The target is a glycosyltransferase family 2 protein from Rhodocyclales: MHNAGMITVVIPARNEAASLRELLPRLATLMREAEIIVVDDGSADDTAAVCAESQVKHLRHHYSMGNGAAIKTGARAARGEVIVFLDARRPASTGRHPGHAWQV

The starting binder is an antibody Fv: VH: EVQLVESGGGLVQPGGSLRLSCAASGFTFDDYGMHWVRQAPGKGLEWVAYIDPDINLKSYADSVKGRFTISADTSKNTAYLQMNSLRAEDTAVYYCARALSPGGEEQAFAYWGQGTLVTVSS VL: DIQMTQSPSSLSASVGDRVTITCRASQSIHYYLAWYQQKPGKAPKLLIYSADRLQSGVPSRFSGSRSGTDFTLTISSLQPEDFATYYCQQNLGLLFTFGQGTKVEIK

The two are predicted to dock like this:
């Protein structure tokens, strides 16, 4: 069941601790009312710790299943009626708008 | 044994509508992403739309967003492309394609139909 | 949006030649790239997925490689049946962008 007017930001990530350390604080500022889900596709770096520090929802694949599978995991778990997918490596710096928006 | 068969192409006037069908067989339909790809005469490939039938996740190329709708009917093993407000530049052969792996793991287009021609002309 | 820039747009080569086609992504797509072959009047055929993995049934003279955002399709010894147009495609996310294509003509 999706909440009307709620936005969920889904961030597929694998070994992106450094990028997430930059992105997640910016996103918390820009998207204060959004649900943020990081889908960790079998990372071996500090990705989990970065997610815990930022208090975002962290969903983990125990091994890499690929970016498409990570997107699907996040989309299934999203509570927002509008879902925005961001690439962890490319923060939404151009135009200050997060990635692509899809309505469920 | 995987087969994809497109149908529903034809001649239509600008501003008209057309619905394409992609009948699928030989695999568990809702396990795989399905796509529409078009090719204008003498031009390259242009991806048009995607659906994950399991979770009804959809995406569209900017060129068709707002005019085209992809859908799937799992009970009929069929994906559809509803095309509205058609323009001359939508003239193309339309292919449907299936992802290589289930569950979104490998998204390359491993299986293709033979295509159906859509002509938008006055 | 991720743009895929393919080069050259066309080339002519002789049977037996080594042919190299390149594709550049406008931003990182990791290994999420596929190569397709299309012959006139026919649907495309998948050659390479995940940048360097050969699809089942594709001759071993085809190979793919990646260096950063630059991707290469190589035909080690061109055959007459390799006359075709080749496309790269990124499939990182939910937008599945093709390159513009490279037409390979046999001299």

Antibody residues are marked HC (heavy chain) or LC (light chain) and numbered sequentially along each chain; unmarked residues are the target's. The site includes a helical stretch from Asn67 to Arg76, strand residues such as Phe85 and Trp102, and a loop carrying Arg89 and Arg90. All structures and binding effects here are model predictions, not experimental measurements. Each step modifies the incumbent, the best design so far.

What follows from changing LC tyrosine 31 to arginine and LC tyrosine 32 to phenylalanine? Predicted binding is much weaker, and the model cannot place the variant confidently. In CDR-L1, LC Tyr31 only grazes Arg14 and Ser64, but LC Tyr32 lies against Gly66 and Asn67 and hydrogen-bonds to the Asn67 backbone. Phenylalanine lacks the hydroxyl for that bond, a plausible cost, although the two replacements cannot be separated.

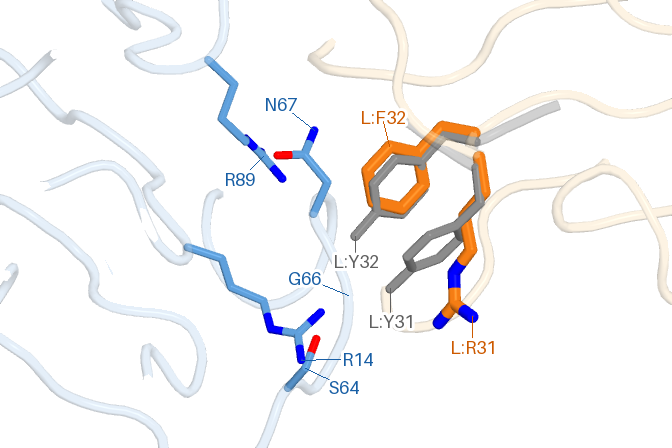
LC tyrosine 31 to arginine and LC tyrosine 32 to phenylalanine near Arg14, Gly66 and Asn67, with old side chains gray, new ones orange and target residues blue. Dashes in these pictures mark polar contacts in a single prediction; the text counts only contacts that most of the models share.

How does the starting design take HC isoleucine 55 to aspartate with HC leucine 57 to serine? The pair is predicted to destabilize the complex greatly, leaving no reliable pose. In CDR-H2, HC Ile55 rests on Lys72 and HC Leu57 on Phe85. Aspartate might seem a match for lysine, but much of a lysine side chain is hydrocarbon, and both replacements probably sacrifice nonpolar packing.

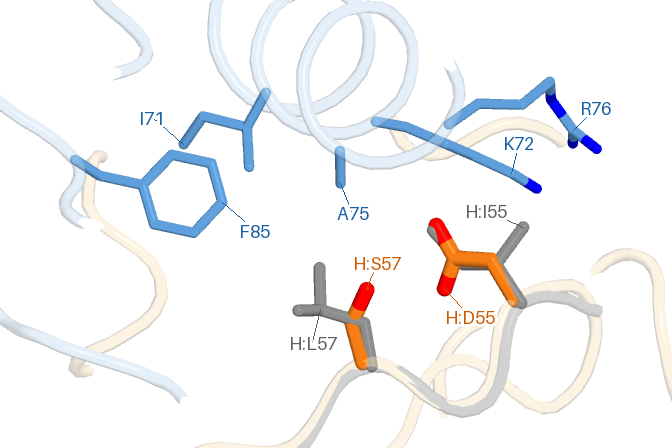
HC isoleucine 55 to aspartate and HC leucine 57 to serine, overlaid on the incumbent's pose near Lys72 and Phe85.

What about HC aspartate 54 to tyrosine and LC leucine 95 to phenylalanine? This is a far poorer predicted binder, with an uncertain placement. HC Asp54 forms salt bridges to both Lys72 and Arg76, which neutral tyrosine cannot reproduce. LC Leu95, in CDR-L3, sits against His100, where a rigid ring may also fit less well.

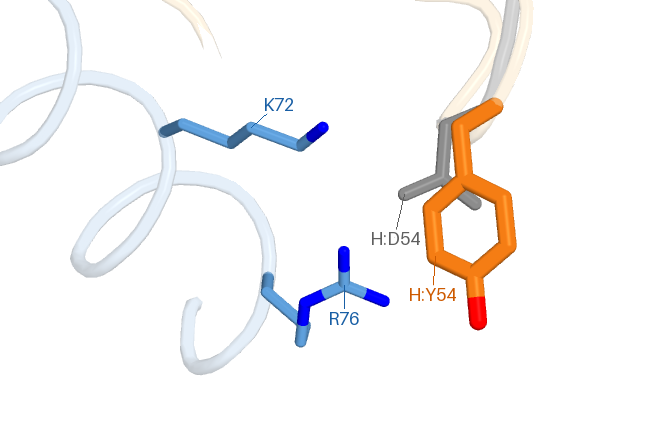
HC aspartate 54 to tyrosine, overlaid on the incumbent's pose beside Lys72 and Arg76.

What happens with LC glutamine 27 to glutamate and LC serine 28 to aspartate? Predicted binding is stronger, and the variant becomes the incumbent. The old residues merely brush the Arg89–Arg90 loop. Now LC Glu27 forms a salt bridge with Arg90, while LC Asp28 packs against Arg89 and pairs with its charge. These attractions apparently outweigh the loss of a hydrogen bond from the HC Lys58 backbone to Trp102.

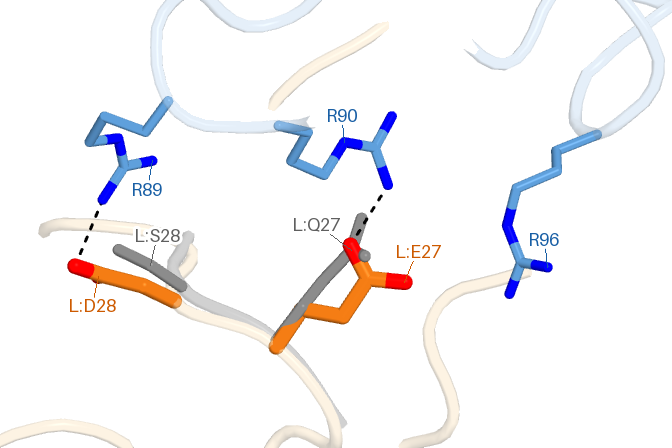
LC glutamine 27 to glutamate and LC serine 28 to aspartate, with Arg89, Arg90 and Arg96.

How does LC aspartate 28 to serine fare alongside LC tyrosine 31 to phenylalanine? It is predicted to destabilize the complex, so the incumbent stays. Serine gives up the packing and salt bridge with Arg89, the likeliest cause, since LC position 31 has no lasting contact before or after. LC Leu95 also leaves His100, and a backbone hydrogen bond to Asn67 passes from LC Leu92 to LC Gly93.

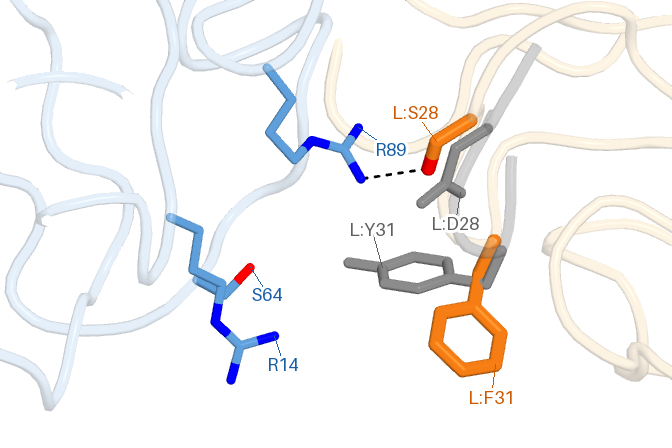
LC aspartate 28 to serine and LC tyrosine 31 to phenylalanine, with Arg14, Ser64 and Arg89.

What is the effect of LC tyrosine 31 to isoleucine plus LC leucine 92 to lysine? Predicted binding is far weaker, and no dependable pose emerges. LC Tyr31 has no persistent partner, whereas LC Leu92 packs on Asn67 and hydrogen-bonds to it through its own backbone. Lysine retains that backbone, but its charge may be hard to accommodate in a packed position.

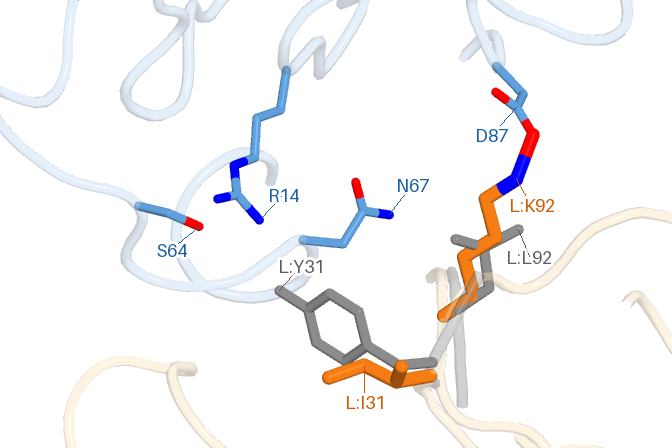
LC tyrosine 31 to isoleucine and LC leucine 92 to lysine, with Arg14, Ser64, Asn67 and Asp87.

In CDR-H3, what comes of HC glycine 104 to lysine and HC glutamate 105 to phenylalanine? The result is a much poorer predicted binder whose position is unresolved. HC Gly104 approaches closely enough for a backbone-to-backbone hydrogen bond with Ala69, and HC Glu105 lies on Met65. A long side chain in place of glycine could obstruct that approach, though the phenylalanine may contribute too.

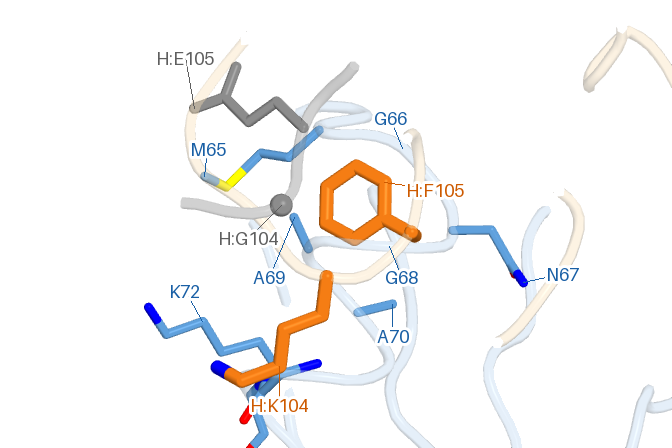
HC glycine 104 to lysine and HC glutamate 105 to phenylalanine, overlaid on the incumbent's pose near Met65 and Ala69.

What do LC aspartate 28 to glutamate and LC tyrosine 31 to arginine do together? They are predicted to stabilize the complex greatly, and both join LC Glu27 in the new incumbent. Their own contacts do not explain it: LC Glu28 loses the Arg89 salt bridge and only skims Arg89 and Arg90, while LC Arg31, like the tyrosine, holds no steady contact.

The gains appear elsewhere. HC Leu57 packs on Ala101, HC Lys58 makes a backbone-to-backbone hydrogen bond with Trp102, and LC His30 hydrogen-bonds to Asp87, although LC Leu95 stops packing on His100. The antibody may be settling differently on the site. Because LC Arg31 is tolerated here, suspicion for the first step's result falls more on losing LC Tyr32.

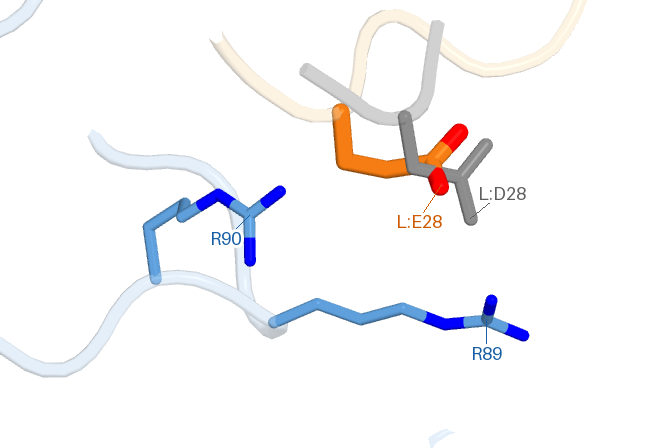
LC aspartate 28 to glutamate beside Arg89 and Arg90.

Where do HC isoleucine 55 to valine and LC glutamate 28 to serine lead? They give much weaker predicted binding. Valine still packs on Lys72, and serine lightly touches Asp87 and Arg89. However, HC Leu57 loses Ile83 and Ala101, and the HC Lys58 backbone bond to Trp102 disappears. HC Ser59 and LC Leu94 now meet Trp102, and LC Leu95 returns to His100, resembling the starting arrangement. Either the shorter side chain or the missing charge could drive this shift.

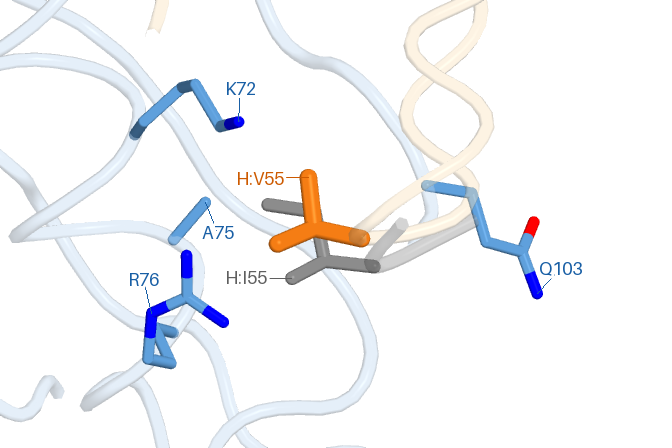
HC isoleucine 55 to valine, with Lys72, Ala75, Arg76 and Gln103.

How does the complex respond to HC aspartate 52 to asparagine and HC leucine 57 to tyrosine? A large destabilization is predicted, without a trustworthy pose. Asparagine keeps the shape of HC Asp52 but cannot form its salt bridge with Lys72. HC Leu57 nestles among Ala75, Ile83 and Ala101, a nonpolar patch that may be too tight for tyrosine.

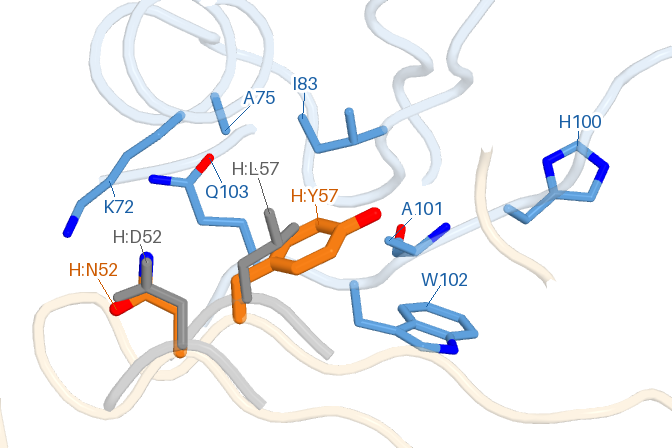
HC aspartate 52 to asparagine and HC leucine 57 to tyrosine, overlaid on the incumbent's pose near Lys72, Ala75, Ile83 and Ala101.

What results from HC isoleucine 55 to leucine with HC asparagine 56 to proline? The variant is a far poorer predicted binder and cannot be positioned with confidence. The incumbent's residues pack on Lys72 and Val104, respectively. Leucine preserves size but moves the side-chain branch, while proline restricts the backbone and removes its amide hydrogen. Either might reshape CDR-H2.

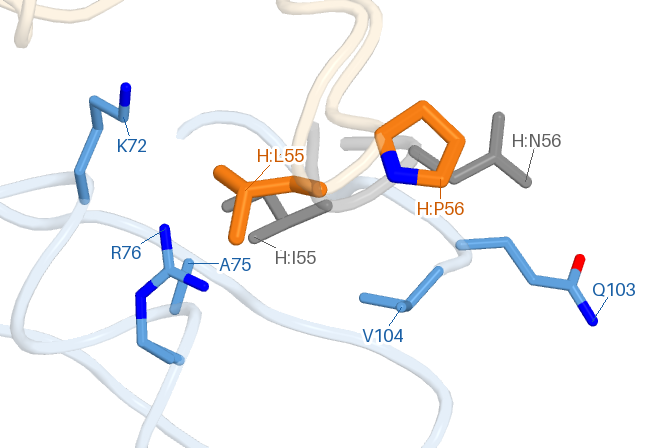
HC isoleucine 55 to leucine and HC asparagine 56 to proline, with Lys72, Arg76 and Val104.

What if HC aspartate 52 to asparagine accompanies HC leucine 57 to arginine? Predicted binding is much weaker, with the pose in doubt. The charge that pairs with Lys72 is again gone, and arginine brings a long, charged side chain to the Ala75, Ile83 and Ala101 patch. Since both substitutes for HC Leu57 on this incumbent come with HC Asn52, neither position's cost is isolated.

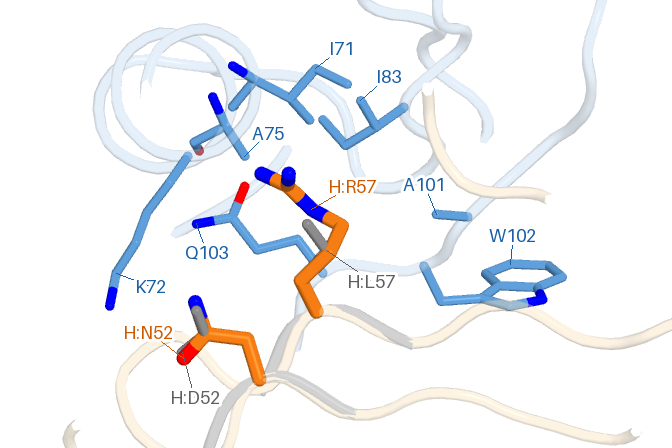
HC aspartate 52 to asparagine and HC leucine 57 to arginine, overlaid on the incumbent's pose near Lys72, Ile83 and Ala101.

How do HC isoleucine 55 to valine and HC asparagine 56 to tyrosine compare with the incumbent? They are predicted to destabilize the complex severely, and no clear binding arrangement is found. Valine offers Lys72 less surface, and tyrosine puts a large ring where a compact amide meets Val104. A loop with little tolerance for changes of shape would fit these results.

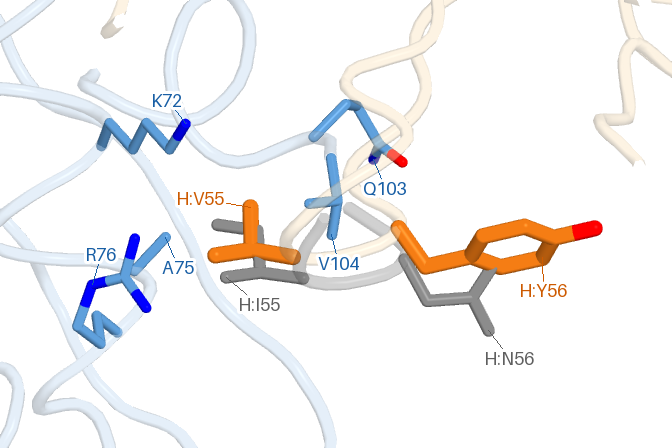
HC isoleucine 55 to valine and HC asparagine 56 to tyrosine, with Lys72, Gln103 and Val104.

What does LC glutamate 28 to serine do when paired with LC leucine 95 to proline? It yields a much poorer predicted binder of uncertain orientation. LC Glu28 only skirts Arg89 and Arg90, and LC Leu95 hardly reaches Gly99, so direct contacts explain little. Longer-range attraction to the arginines may be lost, or proline may distort CDR-L3.

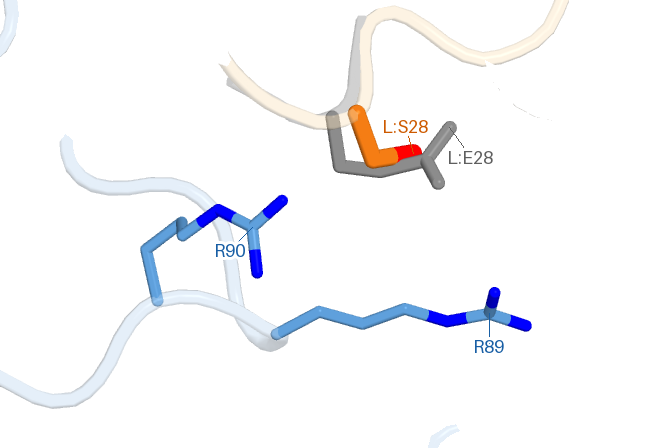
LC glutamate 28 to serine, overlaid on the incumbent's pose beside Arg89 and Arg90.

And what of HC asparagine 56 to tryptophan with HC serine 59 to tryptophan? Predicted binding is far weaker, and the model settles on no convincing pose. These small residues lie against Val104 and Ala101, respectively, flanking the backbone bond between HC Lys58 and Trp102. Two bulky rings could hold the chains too far apart there.

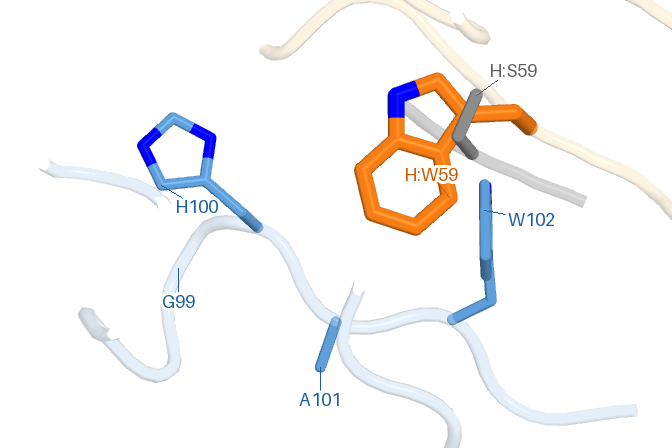
HC serine 59 to tryptophan, with Gly99, His100, Ala101 and Trp102.

The best design overall carries LC glutamine 27 to glutamate, LC serine 28 to glutamate and LC tyrosine 31 to arginine. It is a far better predicted binder than the start, with a confidently modelled interface: VH: EVQLVESGGGLVQPGGSLRLSCAASGFTFDDYGMHWVRQAPGKGLEWVAYIDPDINLKSYADSVKGRFTISADTSKNTAYLQMNSLRAEDTAVYYCARALSPGGEEQAFAYWGQGTLVTVSS VL: DIQMTQSPSSLSASVGDRVTITCRASEEIHRYLAWYQQKPGKAPKLLIYSADRLQSGVPSRFSGSRSGTDFTLTISSLQPEDFATYYCQQNLGLLFTFGQGTKVEIK

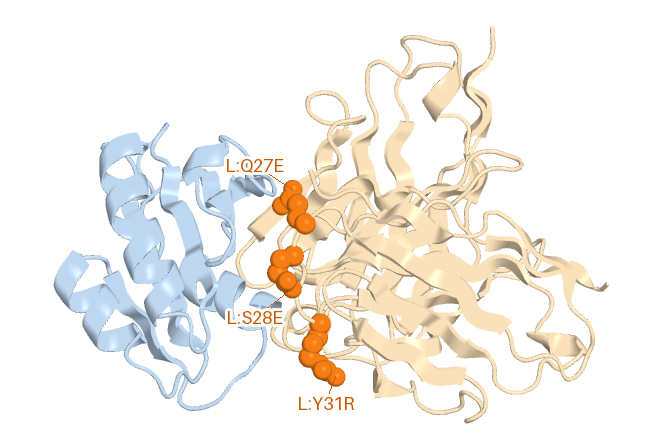
The whole final complex, with the target pale blue, the binder pale orange and side chains that differ from the start as orange spheres.

For this target, the predictions favor acidic side chains at HC Asp52 and HC Asp54, facing Lys72 and Arg76, with HC Ile55 packed on the lysine. They favor mid-sized nonpolar residues at HC Leu57, against Ala75, Ile83 and Ala101, and at LC Leu92 and LC Leu94, around Phe85. Compact HC Asn56, HC Ser59 and HC Gly104 appear to leave room for backbone hydrogen bonds to Trp102 and Ala69. LC Tyr32 and LC His30 supply hydrogen bonds to Asn67 and Asp87.

The modelled gains come from CDR-L1, at the edge of the interface. Acidic residues at LC positions 27 and 28 are favored near Arg89 and Arg90, although neither keeps a salt bridge in the final design, and LC Arg31 accompanies the largest gain without a steady contact. The predictions argue against neutralizing the acidic positions, adding bulk or proline to the contacting loops, and putting polar or charged groups in place of the packed leucines and isoleucine. Since every step makes two replacements, these preferences for single positions remain inferences.